# Mutating a nanobody against a DUF4873 protein

The target, a DUF4873 domain-containing protein from Streptomycetaceae: MGTSSYEGPAMVLAGGLEIRVHAELTAETPRHGQTGWRGTLQAEEAGEDFESMHESHSGRLRLYDGREGAFTVTRAVQGFGRTTLRITGSGSIPF

The starting nanobody, numbered sequentially along its chain: QVQLVESGGGLVQPGRSLRLSCAASGYDLEGSYDAWYRQAPGKQRELVASISISGSTEYADSVKGRFTISRDNGKNTVYLQMNSLKPEDTAVYYCNVELDDYWGQGTQVTVSS

Modelled complex:
């Protein structure tokens, strides 16, 4: 099928840090023949490192099977006792 | 151009139900993180319910067990089913899509005898 998505554990790699997250990712509808990706990240464990990710604005995401993709952080929202990051892929879809 | 239109608010007696709708145009809700917020007079806007990209839901403690958020991708609409309404639920309810990117204009809910 043409639907590409990922839901599951992943690792954020930023600034020498590794942060375990739950990732929900989806492919974007192509514009001008290019397919992008986006999604949300929520840390598995509370920590200041994840909450400060939006200051770095970028990172790499390593999926459960080892595939990696680069991303930028576009939003950070607090709710229900945790931070959710909205990300946009800055390269090829890793899933 | 993204537009979000909330509807379904009104005046109801305590204990009754309402279903709020947020119909989206110009944006596909099937891949979005959507939420309902509310704001009572003189209070700050608060997050009431959210539905994730995968469909997972979360609720504020004050509405757990009474409110249910859902999304109908075929109608490009997100809903808030509000049961067992209390006077404390009186507020303007706002639909929000993609974590603050897009907001509706709000729909008034008033729970009063």
């Amino acid at each position: 099928m043409g639907t590409s998505s990922y839901e599951g554990p992943a690792m954020v790699l930023a600034g020498g840090l590794e942060i375990r997250v739950h990732a929900e990712l989806t492919a974007e509808t192509p514009r001008h023949g290019q397919t992008g990706w986006r999604g949300t990240l929520q840390a598995e464990e509370a920590g200041e490192d994840f909450e400060s990710m939006h200051e770095s604005h970028s990172g790499r995401l390593r999926l459960y099977d080892g595939r990696e993709g680069a991303f930028t952080v576009t939003r950070a929202v607090q709710g229900f006792g945790r931070t959710t990051l909205r990300i946009t892929g800055s390269g090829s879809i890793p899933f | 151009q993204v537009q979000l239109v909330e509807s379904g608010g009104g005046l109801v007696q305590p204990g009754r139900s309402l279903r709020l709708s947020c119909a989206a145009s110009g944006y596909d809700l099937e891949g979005s993180y959507d939420a309902w917020y509310r704001q009572a007079p003189g209070k700050q806007r608060e997050l009431v319910a959210s539905i994730s990209i995968s469909g997972s839901t979360e609720y504020a403690d004050s509405v757990k067990g009474r409110f249910t958020i859902s999304r109908d991708n075929g109608k490009n609409t997100v809903y808030l089913q509000m049961n067992s309404l209390k006077p404390e639920d009186t507020a303007v309810y706002y639909c929000n899509v993609e974590l603050d990117d897009y907001w509706g204009q709000g729909t008034q809910v008033t729970v009063s005898s």

The site lies mostly on target strands. It includes an acidic pair (E7, E24), an arginine group (R38, R75, R86) near V77, and a loop residue, F80, close to R82. All structures and outcomes here are model predictions, not experimental results.

Each candidate mutates the running best, initially the starting nanobody.

## I53V, S54V, E98S and D100K

In the binder's CDR2, I53 contacts target E24 and G39, and S54 hydrogen-bonds to E7 and E24. In CDR3, E98 pairs with target R38, and D100 grazes V77.

Predicted target engagement falls sharply, and no reliable pose emerges. Losing acids beside target arginines may hurt, but the four mutations cannot be separated.

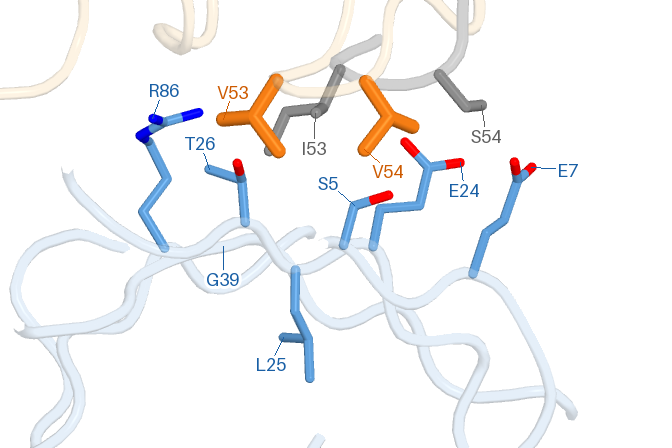
I53V and S54V near target E7, E24 and G39, with old side chains gray, new ones orange and target residues blue. In every panel, a dashed line is a polar contact in that particular model; the discussion ignores those that don't recur across predictions.

## S32N

Binder S32, in CDR1, only brushes target R38.

With S32N in place, modelled binding is weaker than for the running best. The pose is uncertain, and so faint a starting contact does not explain the loss.

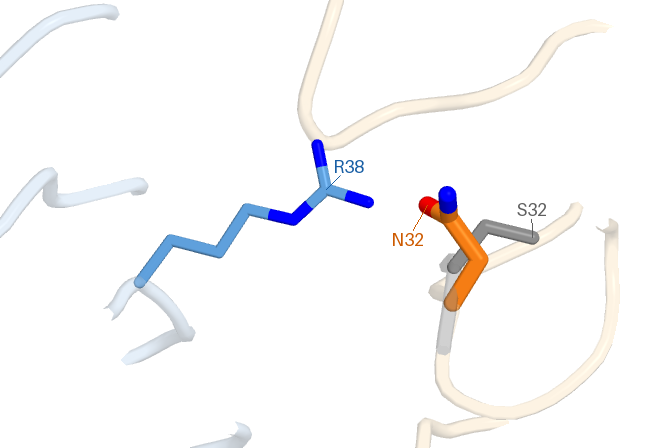
S32N beside target R38.

## D28T, S56R, E98D and D101E

Binder D28 and S56 make no lasting contact, while E98 and D101 form salt bridges with target R38 and R75, respectively.

This variant is predicted to bind more strongly and becomes the running best. R56 gains a salt bridge to target E24, and D98 pairs with R86. T28 lightly touches R38, as E101 does R75. Better charge matching is plausible, though no single mutation can take the credit.

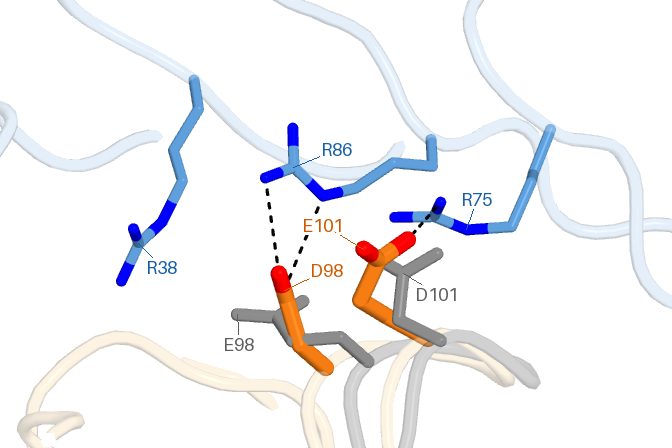
E98D and D101E among target R38, R75 and R86.

## S54V, Y59H, L99K and D100G

Binder S54 meets target E7 and E24, Y59 grazes F80, and D100 rests on V77. L99 lies against target V77, T84 and R86, its backbone bonded to R75.

Predicted affinity drops steeply, with no dependable pose. Lysine among arginines is one suspect among the four changes.

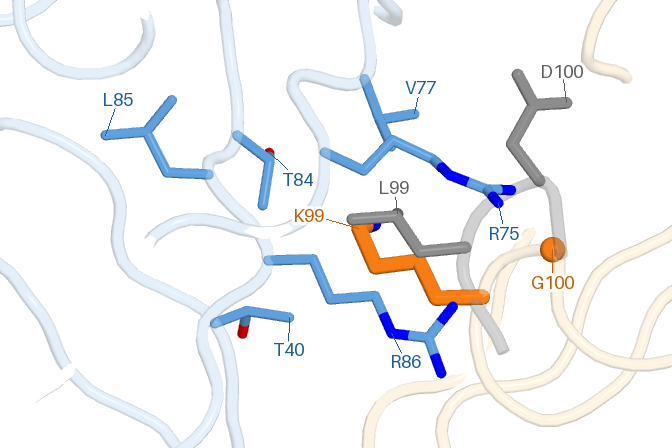
L99K and D100G near target R75, V77, T84 and R86.

## G31A

The backbone of binder G31 hydrogen-bonds to target R38.

Computed engagement is comparable, so glycine stays. Alanine keeps the bond and reaches target T26. Binder D98 gains a backbone bond to R86 while L99 loses T84, changes that may offset one another.

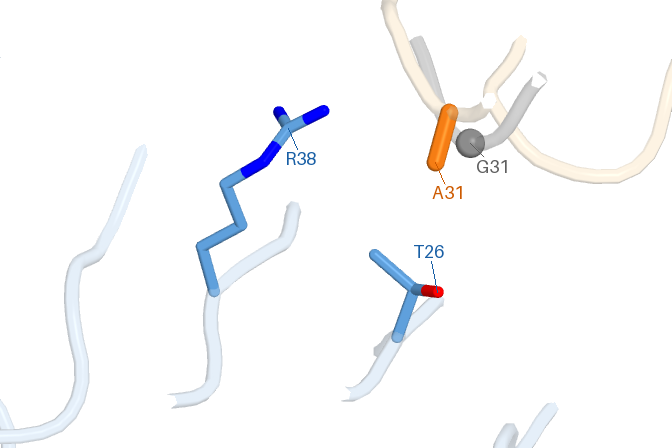
G31A beside target T26 and R38.

## Y33F

Binder Y33, in CDR1, rests against target T40.

With phenylalanine in place, predicted binding is about the same, and tyrosine stays. The ring still meets T40, suggesting that the hydroxyl contributes little.

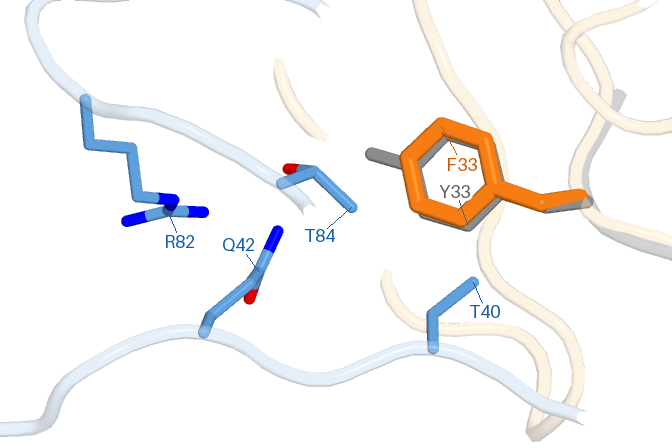
Y33F near target T40, Q42 and T84.

## G31Y, I53S, Y59P and D98S

Binder G31 bonds to target R38, I53 contacts E24 and G39, Y59 skims F80, and D98 pairs with R86.

The variant is expected to bind far less strongly and cannot be placed reliably. Lost packing, lost charge or a backbone strained by proline could each contribute.

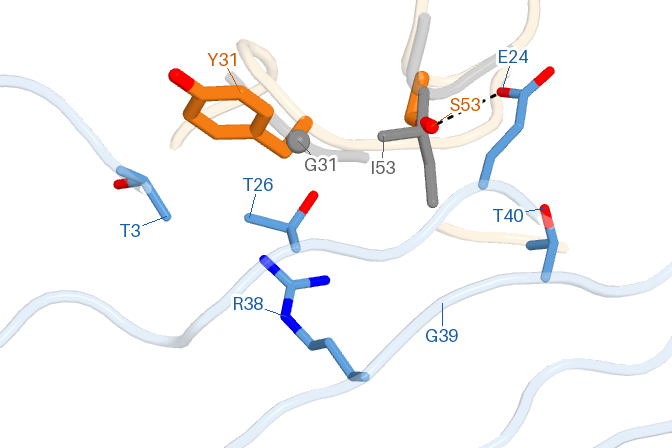
I53S and G31Y near target E24, T26, R38 and G39.

## L99R

Binder L99 fits against target V77, T84 and R86, next to R75.

Predicted affinity is much lower, and no convincing pose remains. Arginine probably spoils a nonpolar fit while bringing positive charge into an already positive patch.

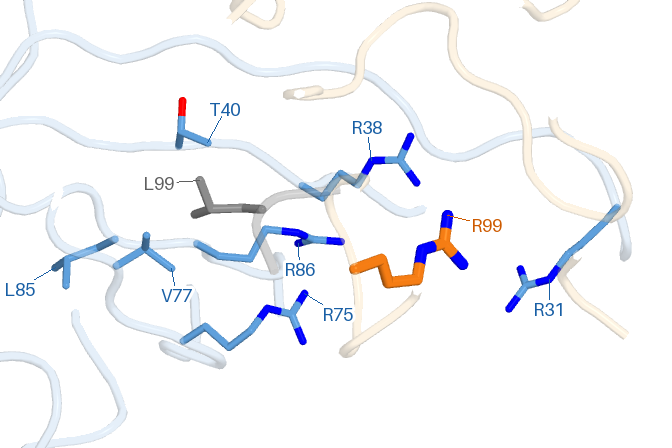
L99R overlaid on the earlier design's pose, near target R75, V77 and R86.

## T28Y

Binder T28, in CDR1, makes glancing contact with target R38.

Modelled engagement is essentially unchanged, so threonine stays. Tyrosine merely brushes target R31, which suggests a peripheral position.

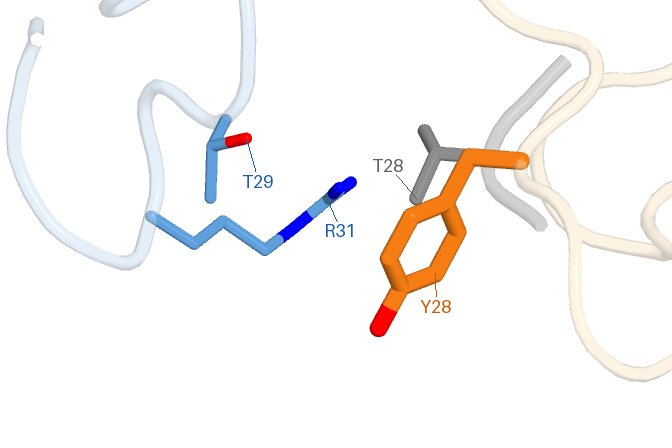
T28Y near target T29 and R31.

## S52K

Binder S52, in CDR2, hydrogen-bonds to target E24.

With S52K in place, predicted binding is far weaker. Lysine lies against target E24 and bonds to Q42, but approaches the like-charged R82, and binder I53 loses contact with G39. Repulsion and crowding probably outweigh the new contacts.

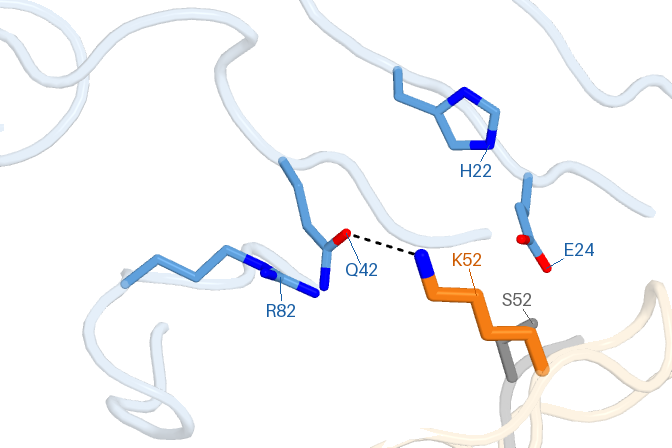
S52K among target E24, Q42 and R82.

## S54G

Binder S54 lies against target E7 and bonds to E24 through both side chain and backbone.

The variant is predicted to bind less strongly. Only the backbone bond survives. Removing the side chain likely costs packing and may loosen the loop.

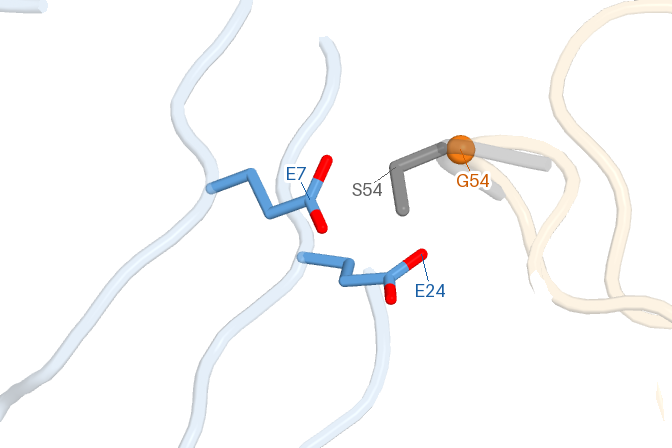
S54G beside target E7 and E24.

## S54A

Binder S54 again starts with its contact to target E7 and its bonds to E24.

Predicted affinity rises, and A54 is carried forward. Alanine keeps the backbone bond and nestles against both glutamates. Taken with the glycine result, this suggests that a small side chain matters more here than a hydroxyl.

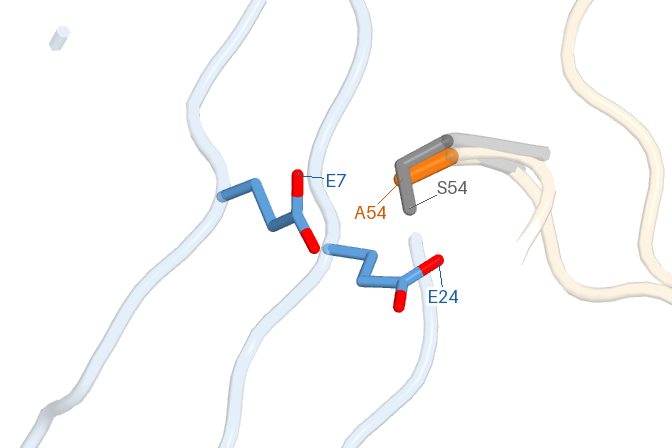
S54A beside target E7 and E24.

## Y33E

In the running best, binder Y33 contacts target T40 and hydrogen-bonds to Q42.

Computed engagement improves, and E33 is carried forward. Glutamate only skims target T40, Q42 and T84, while the backbone bond of binder G31 moves from R38 to R86. These contacts do not clearly explain the gain, though extra negative charge may suit the arginine-rich surface.

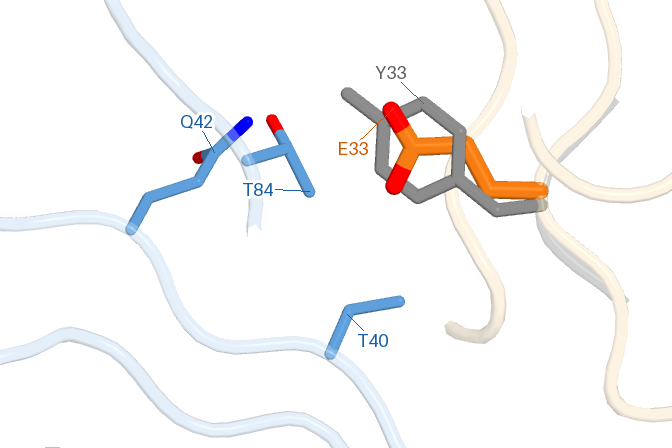
Y33E near target T40, Q42 and T84.

## G31S, Y59W, L99D and D100M

Binder G31 bonds to target R86, Y59 brushes F80, L99 contacts V77, T84 and R86, and D100 also meets V77.

With these mutations, modelled binding is much weaker and the pose unresolved. Aspartate may be a poor substitute for leucine's packing even near arginines, but its effect is not isolated.

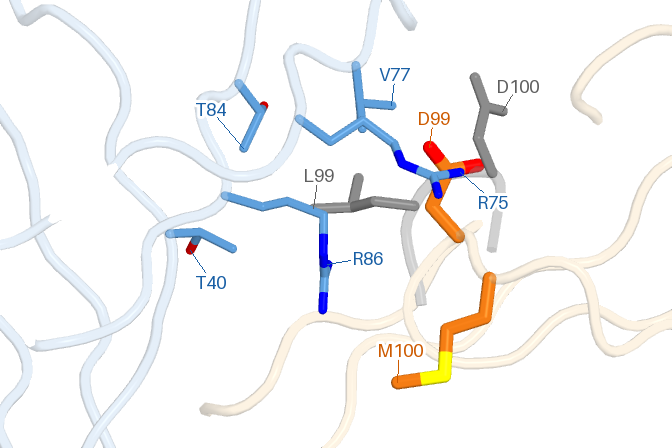
L99D and D100M near target R75, V77, T84 and R86.

## R56I

Binder R56, in CDR2, now forms salt bridges with target E7 and E24.

This variant is expected to bind less strongly. Isoleucine only grazes target E7, H22 and E24, so the lost charge pairing is the likely cost.

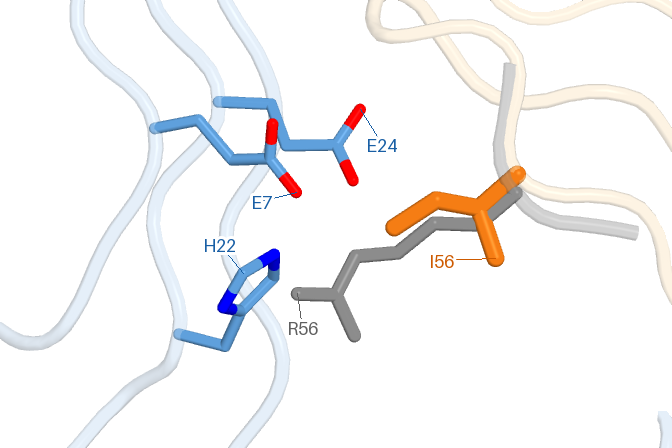
R56I near target E7, H22 and E24.

## Y27E, S50Q, S52A and E58L

Binder Y27 hydrogen-bonds to target R38, and S52 to E24. S50 skims target F80, while E58 rests on F80 and pairs with R82.

Predicted affinity falls a long way, leaving no trustworthy pose. Several polar contacts are given up together, so their individual importance remains unclear.

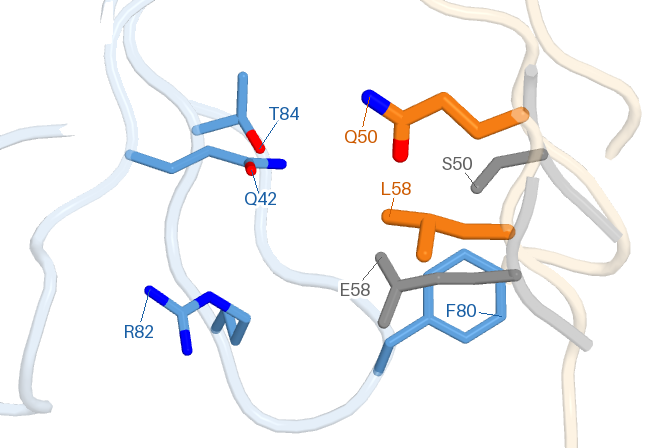
E58L and S50Q near target Q42, F80 and R82.

## L99V

Binder L99 contacts target V77, T84 and R86, with a backbone bond to R75.

Modelled engagement is greatly reduced. Valine still meets V77 and R86 but loses T84 and the R75 bond. Binder D98 also loses its backbone bond to R75, and other contacts rearrange. Nonpolar character alone seems insufficient, and leucine's reach and shape probably matter.

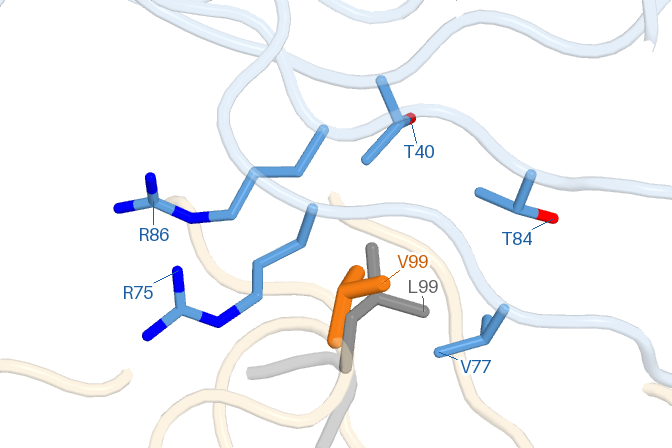
L99V among target R75, V77, T84 and R86.

## The final design

The best design overall carries D28T, Y33E, S54A, S56R, E98D and D101E: QVQLVESGGGLVQPGRSLRLSCAASGYTLEGSEDAWYRQAPGKQRELVASISIAGRTEYADSVKGRFTISRDNGKNTVYLQMNSLKPEDTAVYYCNVDLDEYWGQGTQVTVSS

It is predicted to bind far better than the starting nanobody, and its modelled interface is confident.

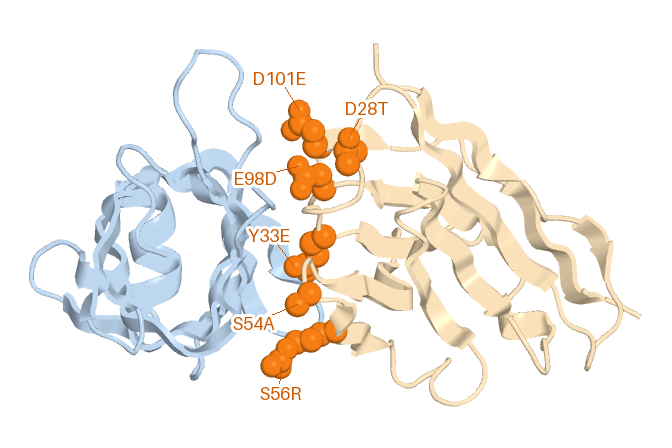
The final complex, with the target pale blue, the binder pale orange and side chains that differ from the start as orange spheres.

## What this target wants

At the target's acidic pair, E7 and E24, the predictions favor a compact CDR2: serine at binder position 52, alanine at 54 and arginine at 56 to bridge both glutamates. Binder I53 adds packing and a backbone bond, though it is never tested alone.

At the target's arginine group, they favor leucine at binder position 99, flanked by acids. Binder D98 pairs with target R38, R75 and R86, and E101 with R75, although their separate contributions are unknown. Binder L47 and E58 cover target F80, with E58 also pairing with R82. Glutamate is preferred to tyrosine at binder position 33, while 28 and 31 tolerate the single substitutions tried.

The predictions argue against arginine or valine at binder position 99, lysine at 52, glycine at 54, isoleucine at 56 and asparagine at 32. Charge appears to help only where the side chain also fits and avoids like-charged neighbours.